A phenylalanine on a loop marks one end of the site that a 64-residue minibinder is modelled to occupy on its target, a phosphotransferase domain-containing protein from Nitrososphaerota. Every structure and outcome here is computed, and none comes from a binding experiment.

Target sequence: MPINAELHCHNSFSNFHVGDDEPPYDCDVSIRDQLERSHNLGLDAIFVTNHNTLDGYRQLLEYKNDHAKFKNINVFPAEEITTDTGAHVLAYGIHDVISPGLSLEEVIDEVKKQGGVSSAPHPFSLLDALRGGAKKCDMVEVFNSNNVDILSNARATEFALDNNMIQVAGSDSHVLSTLGRCVNVLMIFYLL

Starting binder: MKELKYSSDNPDKGIYTLLYRTKIGGEETYKFVIFLDLKNPDDDSRIKRLLEFFIEIFEKKLKK

Computed backbone of the complex, before any changes:
Amino acid sequence: MPINAELHCHNSFSNFHVGDDEPPYDCDVSIRDQLERSHNLGLDAIFVTNHNTLDGYRQLLEYKNDHAKFKNINVFPAEEITTDTGAHVLAYGIHDVISPGLSLEEVIDEVKKQGGVSSAPHPFSLLDALRGGAKKCDMVEVFNSNNVDILSNARATEFALDNNMIQVAGSDSHVLSTLGRCVNVLMIFYLL
Amino acid sequence: MKELKYSSDNPDKGIYTLLYRTKIGGEETYKFVIFLDLKNPDDDSRIKRLLEFFIEIFEKKLKK
């Protein structure tokens, strides 16, 4: 029985406003719309990887639990963490928010301490990429469907092969229409 | 019509992957298929935590 999972997506809780010289994130995906599209896509699981917060996860879970329509969608805690170099780390299954600005090693250690799993998103994209540091994560995102640069995804696959890493994918959606543009299909089987 | 692309397998850990592209309603969509062979996991603590994470999702789906 396959499990359809979105591992990399954002809603409006990824928005923040900083001083006049920094652009804000402008994700207008509401919690309600994100769950509605997830339901219509037939997703079994969603990991809401908001930038530097667990609040989007908490609000999505609360809304899901208040509406029986979504009982079959599993909502899990996740965060996309900005490290001290600006590169991102995905953290799955953590319970306490990990603050931005930590070193990669500190983020990885904190994810492990919480019993979570780490992934290197878009590790060879032009911006916010761990590059060689990606091997410190538990997993690597070898396909990011928000990447328009096909060489970045190919380089990530080569990196995963060279380092014997567990491979995942993600939509990295910031608009509703791209949610589920890349779905992870988890197939669990037992050999007799 | 589907266009198949292959990703690497990690057979020592019982993990196999397949990427393919399909077109639904005029939009390109991608499916990254991850096959987990539970009878062939290795004792690497990183892979064990990952398998437990995915099994938890699978078991929740079965229990409803």

That phenylalanine is target F143, and binder L19 and Y30 rest against it. The binder's third strand pairs with the target's backbone from R181 to F189, while its helix lies across hydrophobic target residues including I3, F47, M139 and L186. The starting design is the first lead, and each round modifies the current lead.

Round 1. Binder S8, on the first strand, only grazes target L161 and Q167. Is complex formation predicted to be favoured or disfavoured by S8T?

Result: Neither; the model leaves it about the same, and the change is dropped. T8 keeps a hydroxyl and adds a methyl group but makes no steady contact with the target, so the extra bulk probably has little to act on.

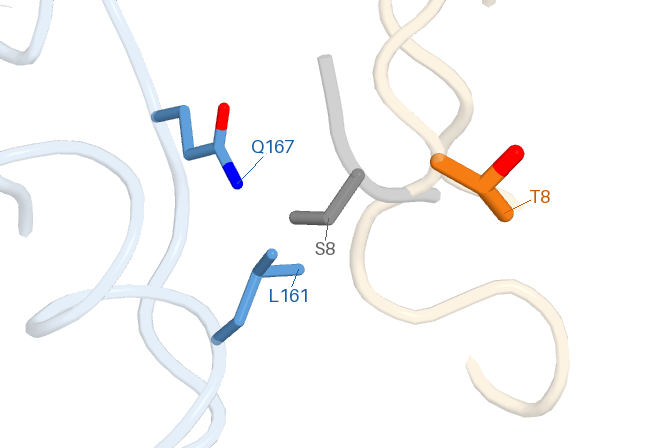
S8T near target L161 and Q167, with the old side chain in gray, the new one in orange and target residues in blue. Each close-up shows one of several predicted models, with close polar atoms joined by dashes; the text follows the consensus of the predictions, so the two can differ.

Round 2. Binder K13 sits in a loop and has no lasting contact with the target. Is the K13L variant predicted to be a stronger binder?

Result: Yes, it is predicted to be stronger, and it becomes the current lead. L13 itself only brushes target N164. Elsewhere, binder Y6 gains packing on target T157 and a hydrogen bond to Q167, and binder F53 meets target V117. Replacing a flexible, charged side chain may help the neighbouring strand settle, though that is an inference.

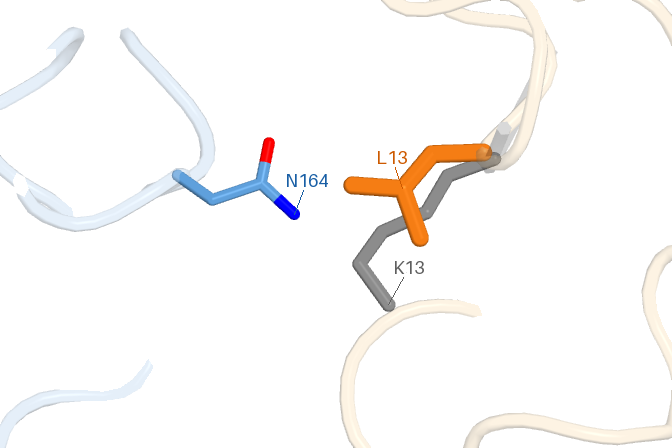
K13L beside target N164.

Round 3. Binder D37, at the end of the third strand, lightly touches target F189 and L191. Were the binder to carry D37P, how would it fare relative to the current lead?

Result: Likely worse, by the model's estimate, so D37 stays. P37 packs on both target residues, as a nonpolar ring might be expected to do. However, binder Y6 loses its contacts with target T157 and Q167, and binder N10 trades its hydrogen bond to target N164 for one to the M165 backbone. These distant shifts may outweigh the local gain.

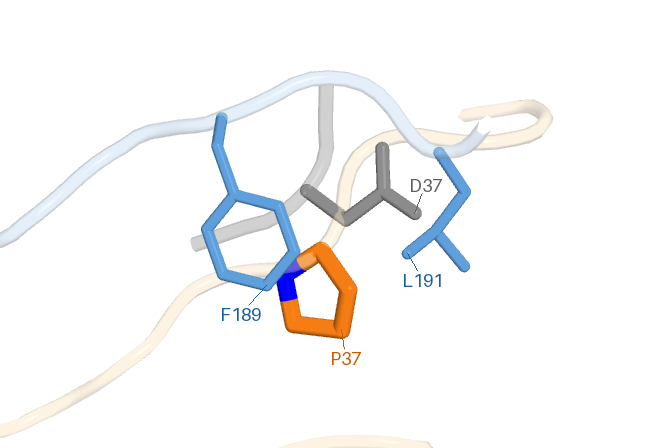
D37P with target F189 and L191.

Round 4. Binder R46, on the helix, makes only glancing contact with target D138, N164, M165 and I166. Does the model favour or disfavour complex formation with R46K?

Result: Neither; predicted formation is essentially unaffected, and R46 is retained. K46 keeps the positive charge but has no steady partner on the target. The arginine's light contacts seem to contribute little in this design.

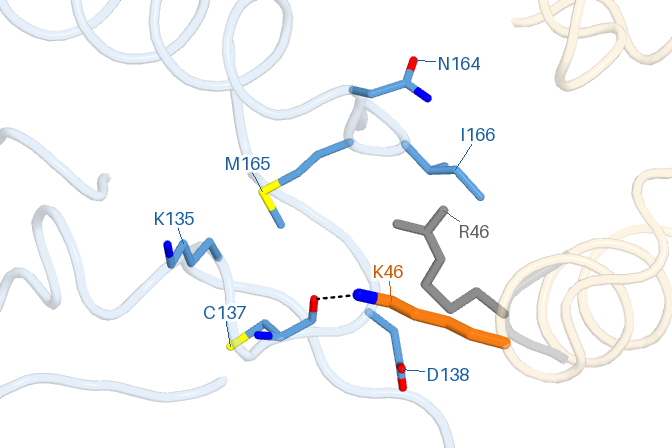
R46K among target K135, C137, D138, N164, M165 and I166.

Round 5. In the current lead, which carries K13L, binder S8 hydrogen-bonds to target Q167. Is the S8T variant of this design expected to bind more strongly?

Result: No, it is predicted to be a weaker binder and is set aside. T8 keeps the hydrogen bond and packs on target T157, but binder Y6 loses its hold on both T157 and Q167. Threonine may compete with Y6 for this patch. That would also fit round 1, where Y6 had no such contacts to lose.

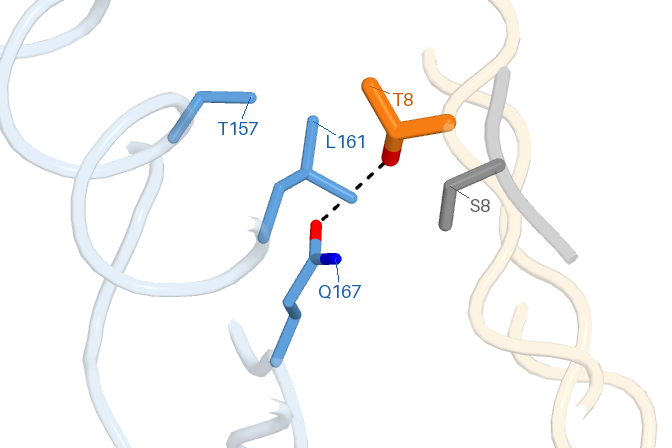
S8T with target T157, L161 and Q167.

Round 6. Binder I34, midway along the third strand, packs on target V168 and forms backbone hydrogen bonds with V185 and M187. How would a binder carrying I34T fare against the current lead?

Result: The prediction is that it fares worse, so I34 stays. T34 preserves the backbone bonds, but the packing on V168 disappears and the binder shifts on the target. Threonine suits a strand, yet is probably too small and polar for this hydrophobic spot.

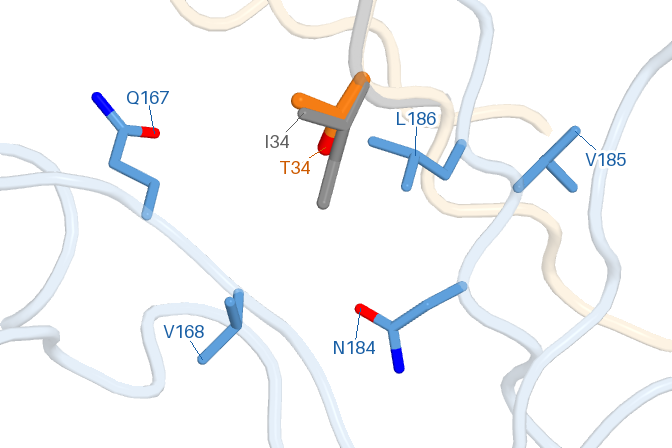
I34T amid target Q167, V168, N184, V185 and L186.

Round 7. Binder D37 still just skims target F189 and L191. Is complex formation computed to be favoured or disfavoured by D37N?

Result: Disfavoured in the model, and the current lead stands. N37 removes the negative charge and packs on target L191, with no other contacts gained or lost. The contacts do not explain the decline.

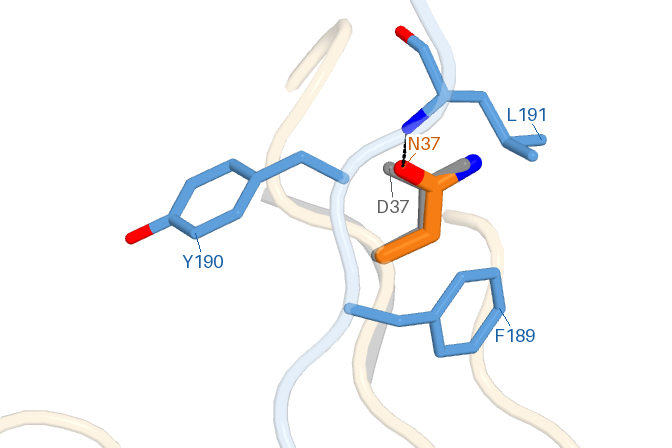
D37N next to target F189, Y190 and L191.

Round 8. Binder L50, on the helix, barely reaches target V117, M139 and I166. Does L50F make a stronger binder in the prediction?

Result: Yes, predicted binding is stronger, and L50F joins K13L in the current lead. F50 packs on target L7, M139 and L186. Binder S8, F53 and K61 also gain contacts, with target L161, F76 and I3 respectively. The larger aromatic ring appears to fill a hydrophobic hollow that leucine left partly empty.

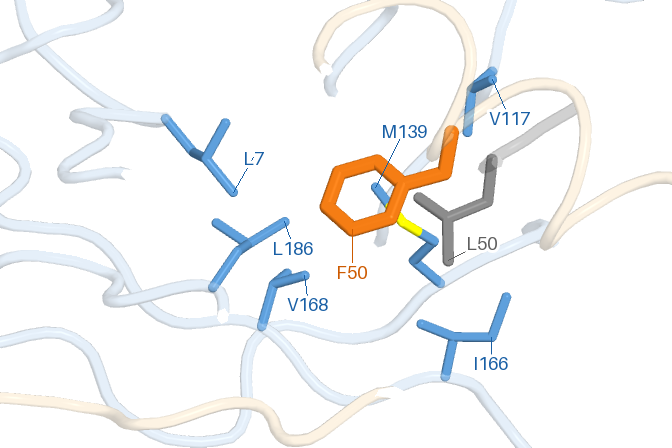
L50F surrounded by target L7, V117, M139, I166, V168 and L186.

Round 9. Farther along the helix, binder F58 lies against target I188 and Y190. With F58W, how would the binder compare with the current lead?

Result: Likely on par, according to the model, and F58 is kept. W58 still packs on target I188 but exchanges Y190 for L191. A few other contacts lapse, including that of binder F50 with target L7. The bigger ring seems to rearrange the packing without improving it.

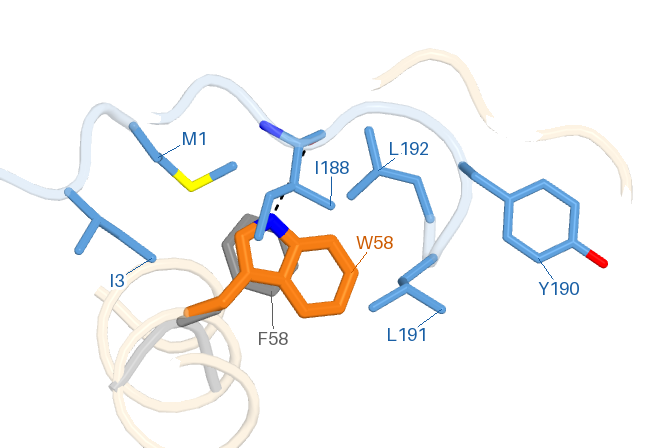
F58W with target M1, I3, I188, Y190, L191 and L192.

Round 10. Binder E27, near the beginning of the third strand, forms a salt bridge with target R37. Is the modelled complex favoured or disfavoured by E27Y?

Result: It is predicted to be disfavoured, so E27 remains. Y27 finds no steady contact, and binder Y6 and S8 lose their packing on target T157 and L161. The likely cost is the salt bridge, which a neutral tyrosine cannot form.

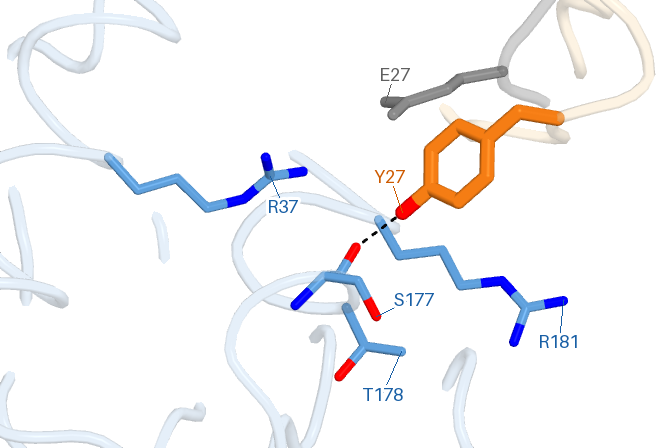
E27Y near target R37, S177, T178 and R181.

Round 11. Binder K39, in the loop after the third strand, packs on target L191. Is the K39E variant expected to be a stronger binder?

Result: No, it is predicted to bind about as well, and the change is not adopted. E39 reverses the charge and no longer touches the target consistently. This suggests that the lysine's contact with L191 is worth little.

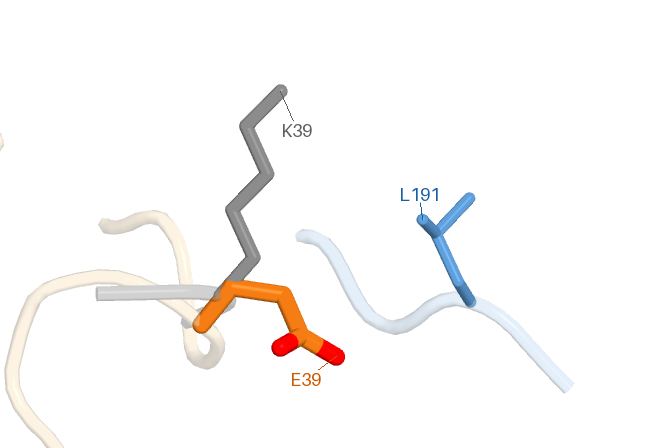
K39E beside target L191.

Round 12. Binder I34 packs on target V168 while pairing with the V185 and M187 backbone, and binder K39 rests on target L191. Were the binder to carry both I34Q and K39E, how would it fare?

Result: Far worse than the current lead in the prediction, and neither change is kept. Q34 retains the strand pairing and hydrogen-bonds to the target Q167 backbone, but loses the V168 packing, while E39 hardly touches L191. Binder R46 leaves target D138 and N164 and approaches the like-charged K112. Since K39E alone was neutral on this same lead, I34Q is the probable cause. As with threonine, a polar side chain seems a poor substitute for isoleucine here.

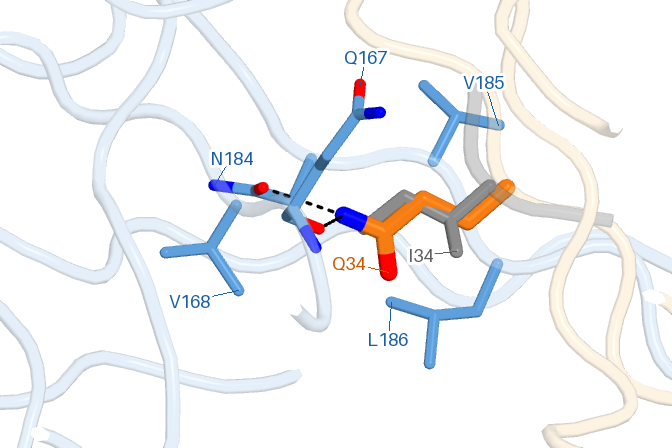
I34Q amid target Q167, V168, N184, V185 and L186.

Round 13. Binder D37 grazes target F189 and L191, and binder K39 packs on L191. Do D37P and K39E together favour or disfavour complex formation in the model?

Result: Formation is predicted to be favoured, and both changes enter the current lead. P37 packs on target F189, while E39 has no steady contact. Neither change can take the credit alone: K39E was neutral, and D37P was unfavourable in a design that lacked L50F. The pair moves a negative charge two positions along and may shape the strand's exit differently, but the contacts do not settle why it helps.

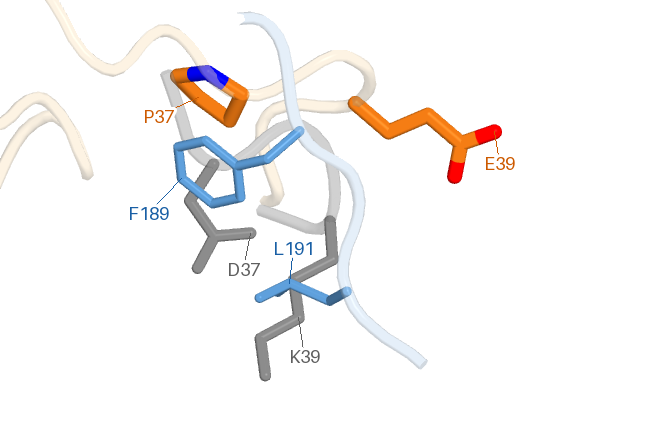
D37P and K39E with target F189 and L191.

Round 14. Binder Y30, on the third strand, packs on target F143 and C182 and forms backbone hydrogen bonds with R181 and V183. Is the Y30R variant predicted to bind more strongly?

Result: No, it is predicted to be a far weaker binder, and Y30 stays. R30 touches the same residues and keeps the backbone bonds, so the contacts alone do not account for the drop. Arginine may be a poor replacement for an aromatic ring against F143, and it brings positive charge near target R181.

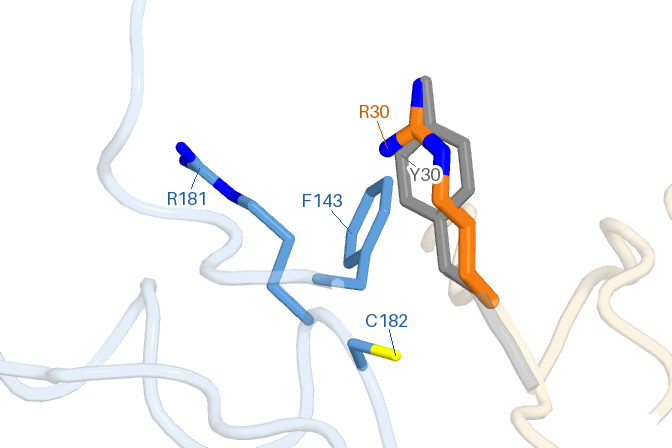
Y30R with target F143, R181 and C182.

Round 15. Binder N10, on the first strand, packs on target L161 and hydrogen-bonds to N164, while binder P37 packs on target F189. How would a binder with N10S and P37V fare against the current lead?

Result: Likely worse, the model indicates, and both changes are discarded. The shorter S10 loses the hydrogen bond and only brushes target L161 and Q167. V37 packs on target L191 in place of F189, and binder F50 loses contact with target L7. Either change, or both, could be responsible.

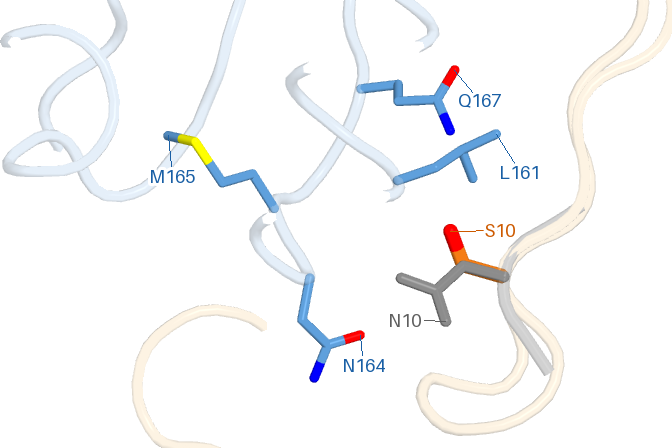
N10S near target L161, N164, M165 and Q167.

The best design overall is the lead from round 13, carrying K13L, D37P, K39E and L50F. It is predicted to bind far better than the starting design, and its interface is modelled with confidence.

Final binder: MKELKYSSDNPDLGIYTLLYRTKIGGEETYKFVIFLPLENPDDDSRIKRFLEFFIEIFEKKLKK

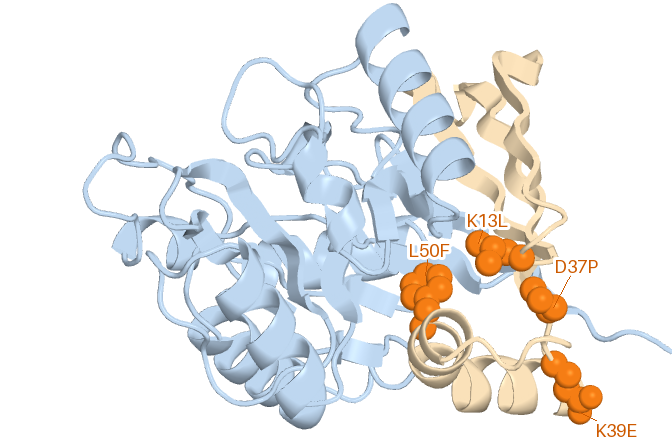
The whole final complex, with the target in pale blue, the binder in pale orange and the side chains that differ from the start as orange spheres.

For this target, the predictions favour a binder strand that pairs with target R181 to F189 through binder positions 30, 32, 34, 36 and 38, with suitable side chains on that backbone. These include aromatic Y30 against target F143, hydrophobic I34 against target V168, and acidic E27 within reach of target R37. On the helix, they favour a large hydrophobic ring at position 50, against target L7, M139 and L186. Binder F53, F54 and I57, which were never varied, extend the nonpolar surface over target I3, F47 and F76.

At the margins, the models prefer leucine to lysine at binder position 13, and the best design keeps S8 and N10 for hydrogen bonds to target Q167 and N164. Proline at 37 is favoured only in the design that also has E39 and F50. Tryptophan at 58 and lysine at 46 bring no predicted gain. The changes to avoid, by these predictions, are arginine at 30, polar side chains at 34, and giving up the salt bridge at 27.